A glutamate set among aspartates marked the acidic pocket at this site on the target, a PIN domain ribonuclease of the VapC toxin family. The binder was a nanobody, numbered here sequentially along its chain rather than by an antibody scheme. Every structure and every effect on binding was computed, not measured.

Target: MIVLDASALVEAITDLGDRGQQVREVMMGDGDWAMPAHGPTEVANALRGLRLARLTTDAEFHGQLALLQRMELVLFPVSPLLGRVADLAMNAAAYDAAYLALGEVLEARVLTIDRKLATVPGAHADVHVVPVG

Starting nanobody: QGQLVESGGGLVQPGGSLRLSCADAGDNIARYLMAWYRQAPGKERELVARITTGGNIRYADFVKGRFTISRDNAKSTLYLQMNSLKPEDTAMYYCARVDILELRYGGGIYWGQGTRVTVSA

Computed backbone of the complex, before any changes:
Amino acid sequence: MIVLDASALVEAITDLGDRGQQVREVMMGDGDWAMPAHGPTEVANALRGLRLARLTTDAEFHGQLALLQRMELVLFPVSPLLGRVADLAMNAAAYDAAYLALGEVLEARVLTIDRKLATVPGAHADVHVVPVG
Amino acid sequence: QGQLVESGGGLVQPGGSLRLSCADAGDNIARYLMAWYRQAPGKERELVARITTGGNIRYADFVKGRFTISRDNAKSTLYLQMNSLKPEDTAMYYCARVDILELRYGGGIYWGQGTRVTVSA
């Protein structure tokens, strides 16, 4: 099981940071994909931002949302994570801290393209950062 | 946060050429998706070209091989070489920096102030 940070999933779907293939390869190596329950909403909002900027077509946007909807994500409630989110509050935004907290609880790697996630003081999650190519 | 400044716009005759530049003194553009947009009077802003961090390029259909996007990461500068200019290319041209990480939170697109291109006989 791996915890998917929203940044990694956006990259896997869009490939706009040129790391999508590498993210997808890690995902295919472990087919059990976990997120905090807010994770799909973060992904959808990133896809909307790309559409509003006209970096994707309307057809691409709807196809990307349909793909997200079909993915077999294991979604976890955020409420049980809020104790750890509070512990990390001085060092990470709540959106990011939930992924680290989930990685700790599940004893699972957090897959991300965001290097800042790997350097959060007080976090115990194993963070896999897909590097810029 | 970076500050994008476009330059190189002006008045040219049909068939002429211009090279637009966009400099970011406050941030390294090499880490971002970069794009050129344009907005003609009374029209919506539209994508002209974008270049990813890995150098993958996409052009709008209306470009039809006339424009070339490029980046010089050492100078933190984005370029648009515009050849075979037509009157319908008359617009304000904007540089944009896209931070894919910030898009999740409703931000992540940073605009320059624009440079004017006028193509007329």

In the starting model, CDR3 reached into the pocket with binder R104 and Y105, while CDR2 gathered around target D18. Framework and CDR residues together met target A53, R54 and L55. Each mutant was built on the best design so far, the incumbent, and compared with it.

## Mutant 1

The short version for G54R, L101Y and Y105R: worse predicted binding. The arginine at binder position 54 formed salt bridges with target D15 and D18, binder Y101 hydrogen-bonded to target D96 and D114, and binder R105 turned a hydrogen bond with target D96 into a salt bridge. The charges matched, but binder L47 and L103 lost some packing, and the new pairs may not have repaid the cost of shedding water. The start remained the incumbent.

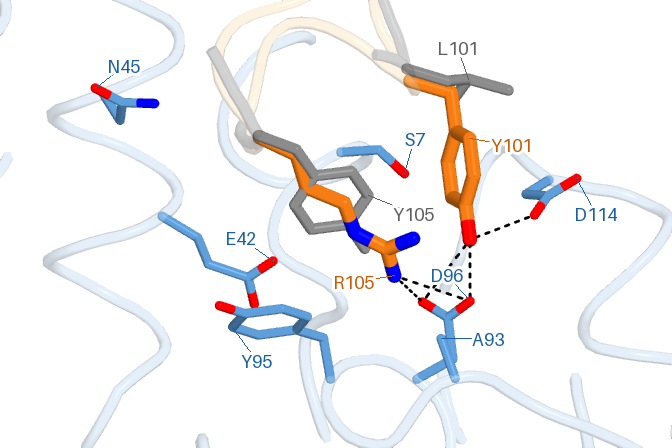
L101Y and Y105R near target S7, Y95, D96 and D114, with old side chains in gray, new ones in orange and target residues in blue. These views use one predicted model apiece and draw its polar contacts as dashes; the text counts only contacts that most of the models share.

## Mutant 2

Probably, G54N, N56K and R104S left the modelled binder holding the target less tightly. Binder S104 kept the backbone hydrogen bond to target N45 but lost the arginine's salt bridges to target D5 and D114. In CDR2, N54 added a hydrogen bond to target D18 and K56 paired with target D15, apparently without making up the difference.

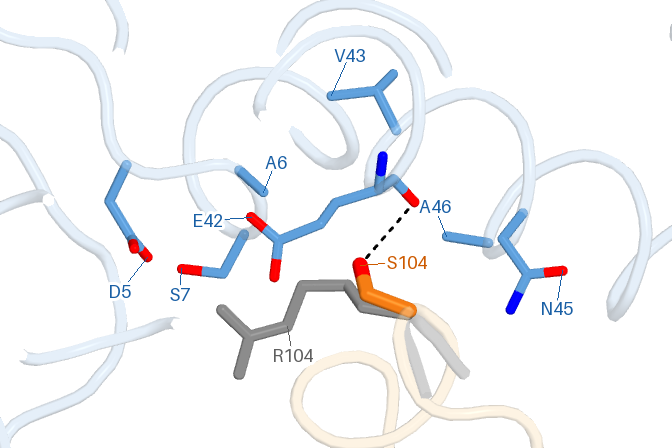
R104S among target D5, A6, S7, E42 and N45.

## Mutant 3

Our calculations indicated that R58Y, L103D and Y105M strongly disfavored complex formation. The mutant could not be placed reliably, leaving only the old contacts to reason from. Binder R58 had paired with target E60, L103 had rested on target A46, G49 and L50, and Y105 had hydrogen-bonded to target D96. An aspartate on a nonpolar patch beside an acidic pocket was a plausible liability.

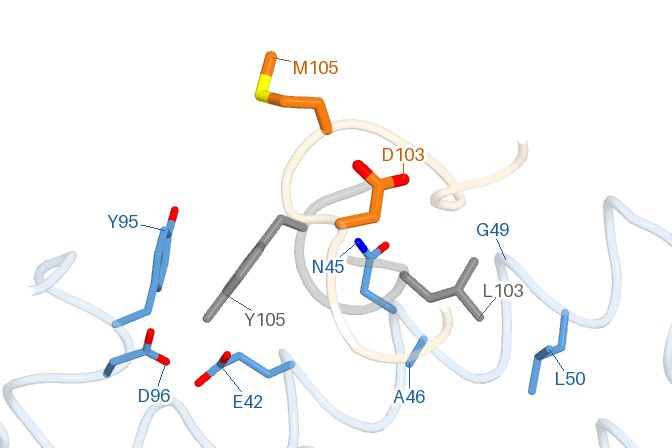
L103D and Y105M laid onto the incumbent's pose, near target A46, G49, L50, Y95 and D96.

## Mutant 4

In short, R50E and R58M were predicted to weaken binding. Binder E50 still lay against target L55, but M58 had no stable partner in place of the salt bridge to target E60. Removing two positive charges and adding a negative one probably suited this acidic surface poorly.

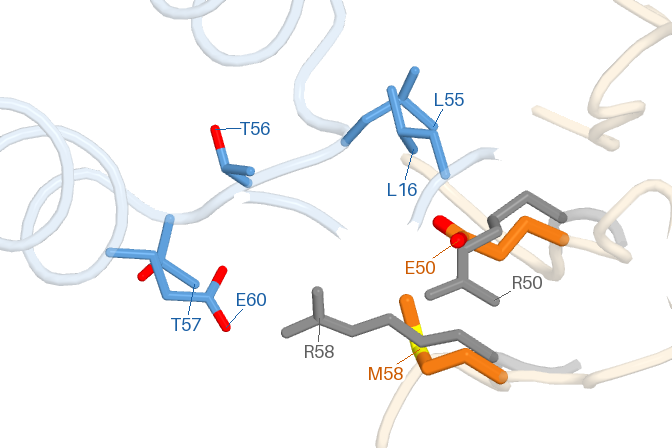
R50E and R58M near target L16, L55 and E60.

## Mutant 5

L101R and I109W probably left the binder far less tightly bound, by the model's estimate. Binder R101 kept its packing with target I113 and D114 and added a salt bridge to the latter, whereas W109 lost the isoleucine's contact with target A53. Binder L33 and T52 also came away from target L16. The larger side chains may have disturbed the fit.

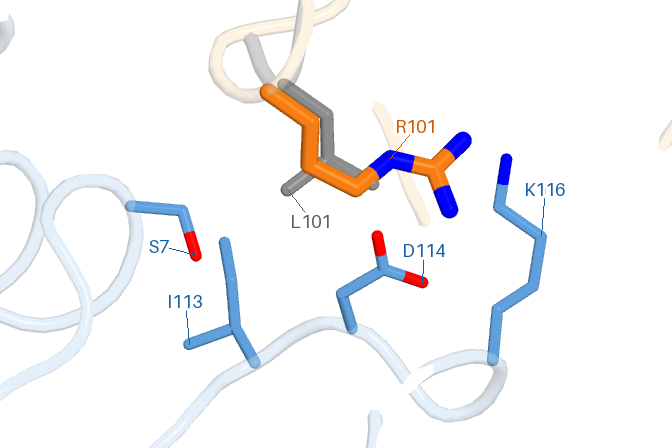
L101R beside target S7, I113, D114 and K116.

## Mutant 6

Our calculations indicated that R31Y, L101S and R104H favored complex formation. Binder R31 had only grazed target R115, while Y31 settled against target V132. The small S101 still met target I113 and D114, and its neighbor I100 now reached target I113 too. Binder H104 kept the backbone bond to target N45 but surrendered the salt bridges, so the gain may have come despite that edit. All three were carried into the new incumbent.

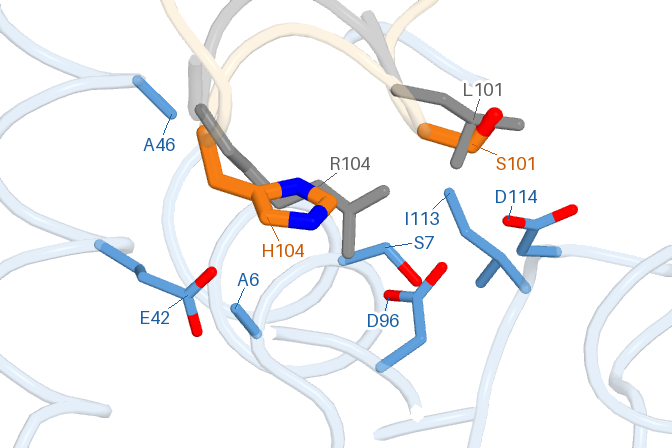
R104H and L101S with target A6, E42, I113 and D114.

## Mutant 7

The short version for Y31I, L33Y and L103M: binding was expected to worsen. Binder I31 stayed on target V132, and M103 covered much the same patch as the leucine. Binder Y33 exchanged packing on target L16 for hydrogen bonds to target E11 and T14. Meanwhile binder T52 and T53 lost bonds to target D18, a possible cost that could not be assigned to one edit.

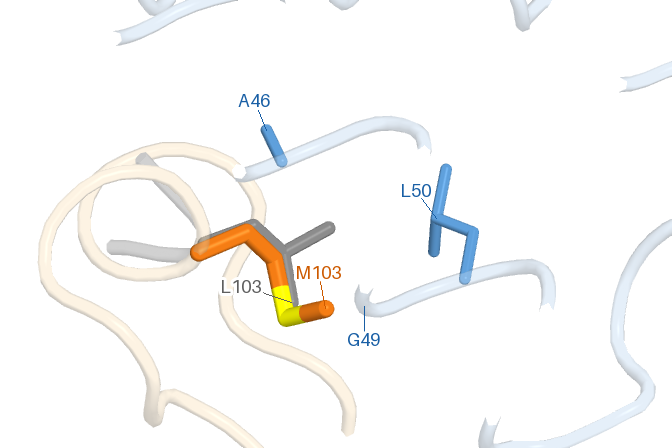
L103M against target A46, G49 and L50.

## Mutant 8

Probably, L33F, T52L and L103Y left the modelled complex much looser. Binder Y103 reached toward target A6 and E42, F33 lay on target L50 instead of L16, and L52 lacked the hydroxyl that had bonded to target D18. The whole pose moved, perhaps to accommodate the rings, and binder T53 lost its bonds to target G17 and D18.

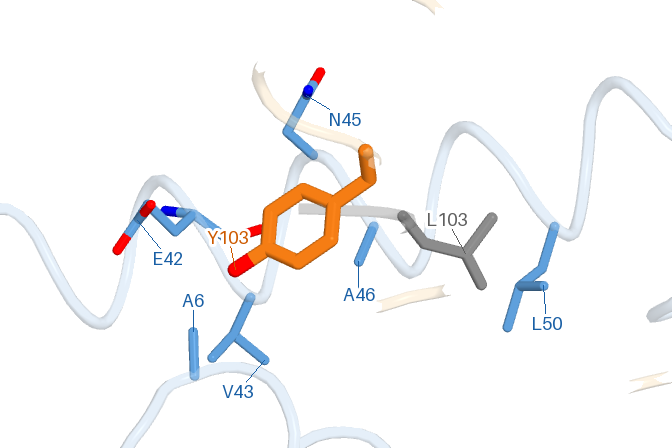
L103Y among target A6, E42, A46 and L50.

## Mutant 9

Our calculations indicated that G55P, V98P and S101T heavily disfavored the complex. Local contacts explained little: binder P98 still met target L55, T101 added packing with target S7, and P55 lost only a marginal contact. Elsewhere, the salt bridge from binder E44 to target R54 disappeared, along with some CDR2 hydrogen bonds. Proline restricts the backbone and may have distorted both loops.

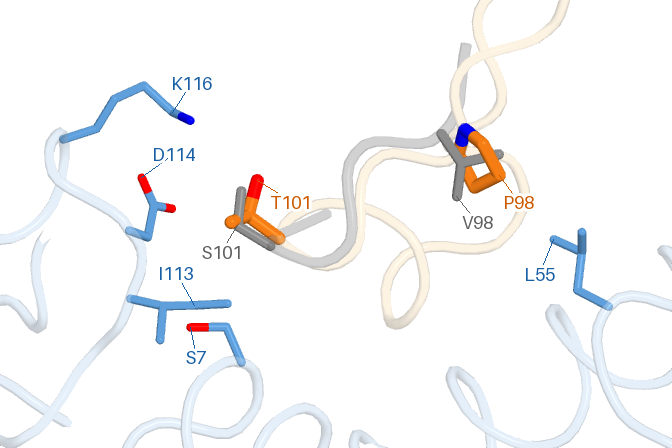
S101T and V98P near target S7, L55, I113 and D114.

## Mutant 10

In short, L33I and T53S were predicted to improve binding. Binder I33 lay on target L55, and S53 traded the threonine's bonds to target G17 and D18 for one to target E11. Binder T52 switched from target D18 to D15, while binder D27 paired with target R115 and A30 met target V132. Bonds to target D18 thus appeared replaceable. Both edits joined the incumbent.

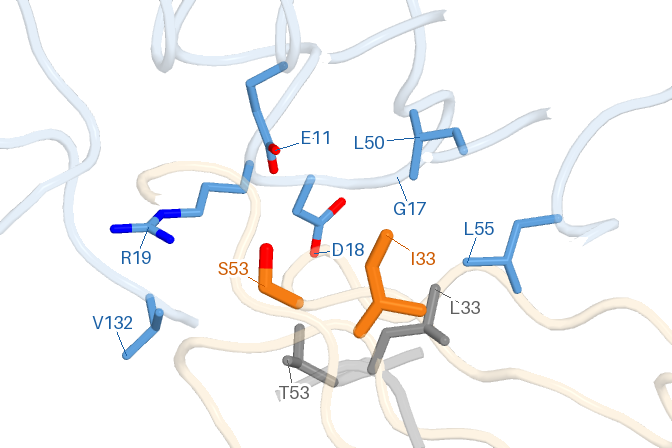
T53S and L33I with target E11, G17, D18 and L55.

## Mutant 11

S101L, E102A and H104R probably left the binder with a much weaker grip, as computed. Binder R104 formed salt bridges with target D5, E42 and D96, L101 spread onto target S7 and I113, and A102 lost only a faint contact with target K116. These contacts did not explain the drop. Farther off, however, CDR1 lost the links from D27 to target R115 and from A30 to target V132.

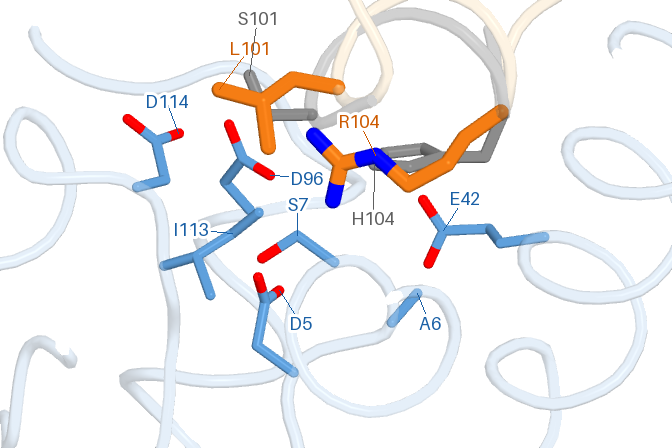
H104R and S101L among target D5, E42, D96, I113 and D114.

## Mutant 12

Our calculations indicated that I33W, N56L and H104R favored association with the target. Binder W33 hydrogen-bonded to target E11 and packed against target T14 and L50, using both the NH and the broad face of its indole. Binder L56 offered target L16 a nonpolar partner, and the backbone of binder Y31 gained a bond to target R19. Binder R104 made the same salt bridges as in mutant 11, suggesting that the accompanying edits separated the two outcomes. This mutant became the incumbent.

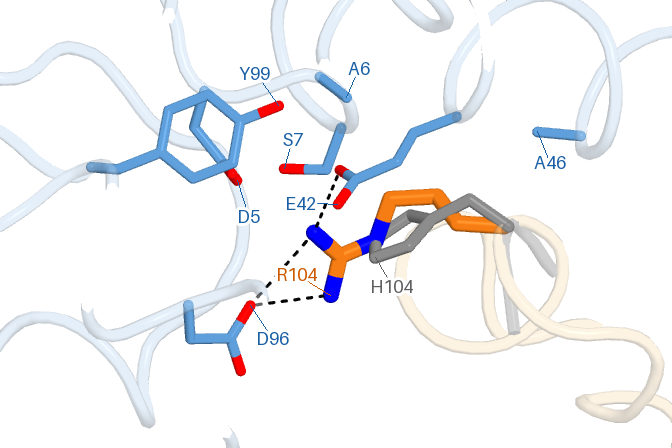
H104R surrounded by target D5, A6, E42 and D96.

## Mutant 13

The short version for Y32F and S53N: poorer predicted binding. Without its hydroxyl, binder F32 could not hydrogen-bond to target R115. Binder N53 kept the bond to target E11 and leaned on target R19, which lost its bond to the backbone of binder Y31. Either loss could have mattered.

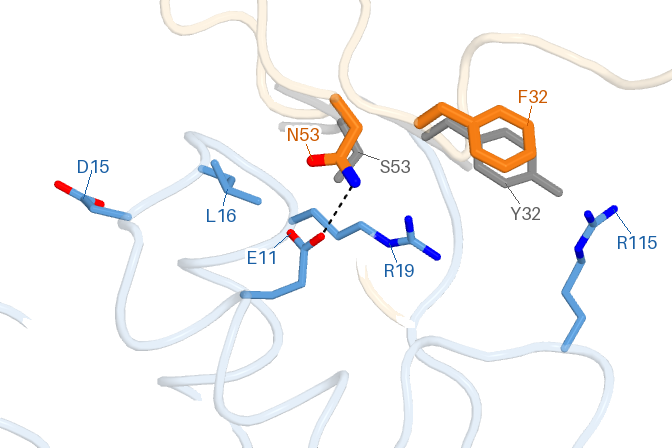
S53N and Y32F near target E11, R19 and R115.

## Mutant 14

Probably, A30G, W33I and Y105S left the modelled binder far less firmly attached. Binder I33 touched target L16 in place of the indole's partners, G30 hardly reached target V132, and S105 kept target Y95 but lost target E42. Each edit removed side-chain volume, and the interface seemed to loosen accordingly.

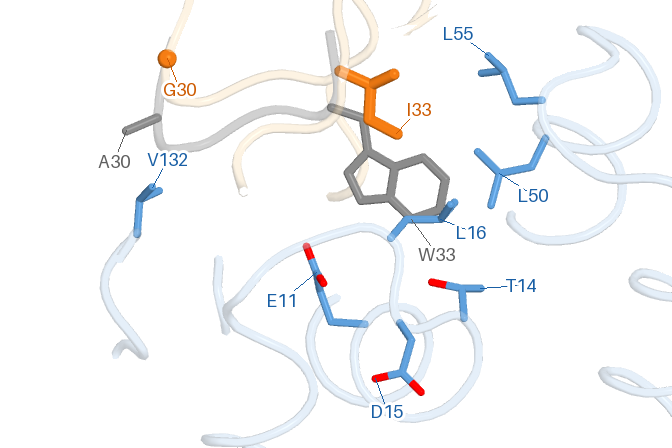
W33I and A30G with target E11, T14, L16, L50 and V132.

## Mutant 15

Our calculations indicated that Y31S, W33I and T52S strongly disfavored binding. Binder S31 only skimmed target R19 and V132, I33 again could not bond to target E11, and S52 let go of target D15. The unedited D27, A30 and Y32 of the binder lost contacts too, suggesting that CDR1 residues held one another in position.

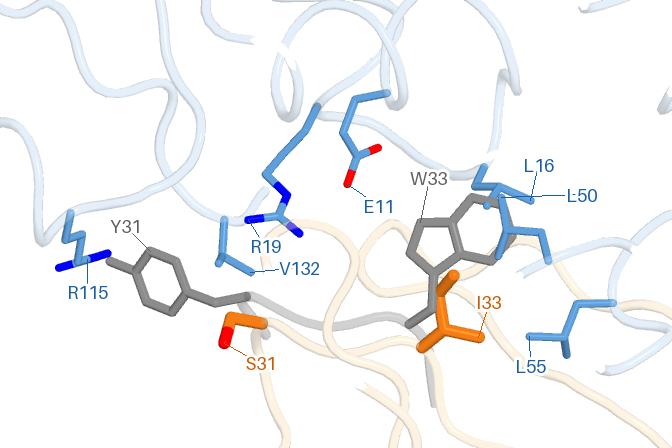
W33I and Y31S near target E11, L16, R19, R115 and V132.

## Mutant 16

In short, W33L and R58F were expected to make binding much worse. Binder L33 met target L55 instead of E11, T14 and L50, and F58 gave up the salt bridge to target E60. CDR2 picked up contacts along target L16 to D18, but these apparently did not offset further losses at binder D27, A30 and Y31.

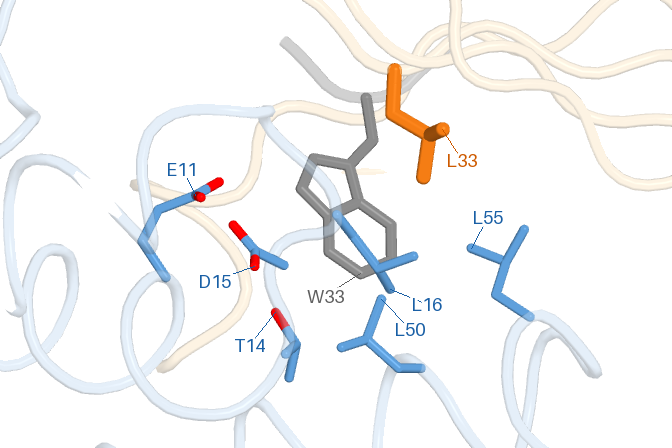
W33L among target E11, T14, L50 and L55.

## Mutant 17

Y31R, S101L and Y105S probably left the binder much more weakly bound in the model. Binder R31 retained only target V132, L101 could not make the serine's hydrogen bond to target D114, and S105 fell short of target E42 and Y95. Even the unedited binder W33 lost its bond to target E11, so the disruption seemed to spread.

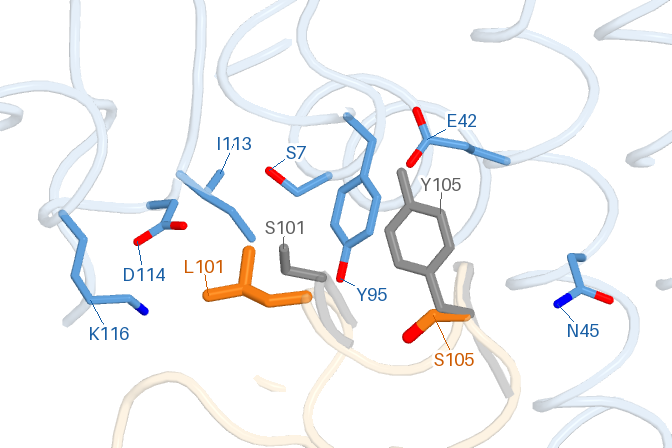
S101L and Y105S with target E42, N45, Y95, I113 and D114.

## Mutant 18

Our calculations indicated that A35S, G54N and R104L greatly disfavored complex formation. Binder L104 preserved the packing and the backbone bond but left target D5, E42 and D96 without their positive partner. Binder N54 lost the glycine's backbone bonds to target D15 and D18, though its side chain bonded to the former, and S35 remained peripheral. Lost charge pairing and an altered CDR2 turn were both plausible causes.

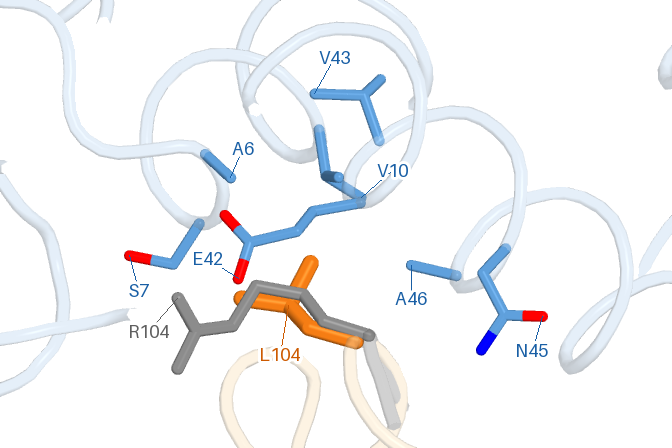
R104L beside target A6, S7, E42 and N45.

## The best design and what the target favored

Mutant 12 ranked best overall, with predicted binding far better than the start. Its net edits were R31Y, L33W, T53S, N56L and L101S, as position 104 had returned to arginine.

Final nanobody: QGQLVESGGGLVQPGGSLRLSCADAGDNIAYYWMAWYRQAPGKERELVARITSGGLIRYADFVKGRFTISRDNAKSTLYLQMNSLKPEDTAMYYCARVDISELRYGGGIYWGQGTRVTVSA

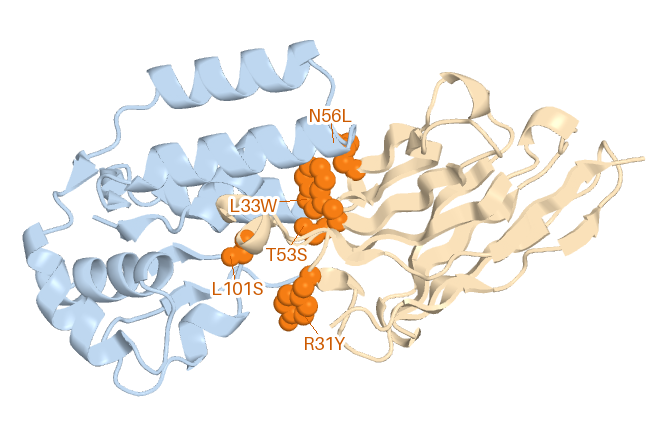
The whole final complex, with the target in pale blue, the binder in pale orange and side chains that differ from the start as orange spheres.

Every mutant combined edits, so preferences at single positions remained inferences. In CDR3, the predictions favored R104 among target D5, E42 and D96, although histidine was tolerated in one improved design. Beside it they favored aromatic Y105 against target E42 and Y95, aliphatic I100 and L103 around target L50, and a small polar S101 at target D114.

In CDR1, they favored W33, which could both pack and donate a hydrogen bond to target E11, with binder D27, A30, Y31 and Y32 covering target R115 and V132. In CDR2, they favored small hydroxyl side chains at 52 and 53, glycine at 54, leucine at 56 against target L16, and arginine at 58 opposite target E60. Binder Y37, E44, L47, R50 and V98 held the target stretch from A53 to L55.

The predictions went against mutants that replaced binder W33, R58 or Y105, enlarged S101, put aspartate or tyrosine at 103, or brought proline into the loops. Extra salt bridges did not guarantee a gain: the favored binder matched the pocket's charge while keeping CDR1 and the nonpolar contacts seated.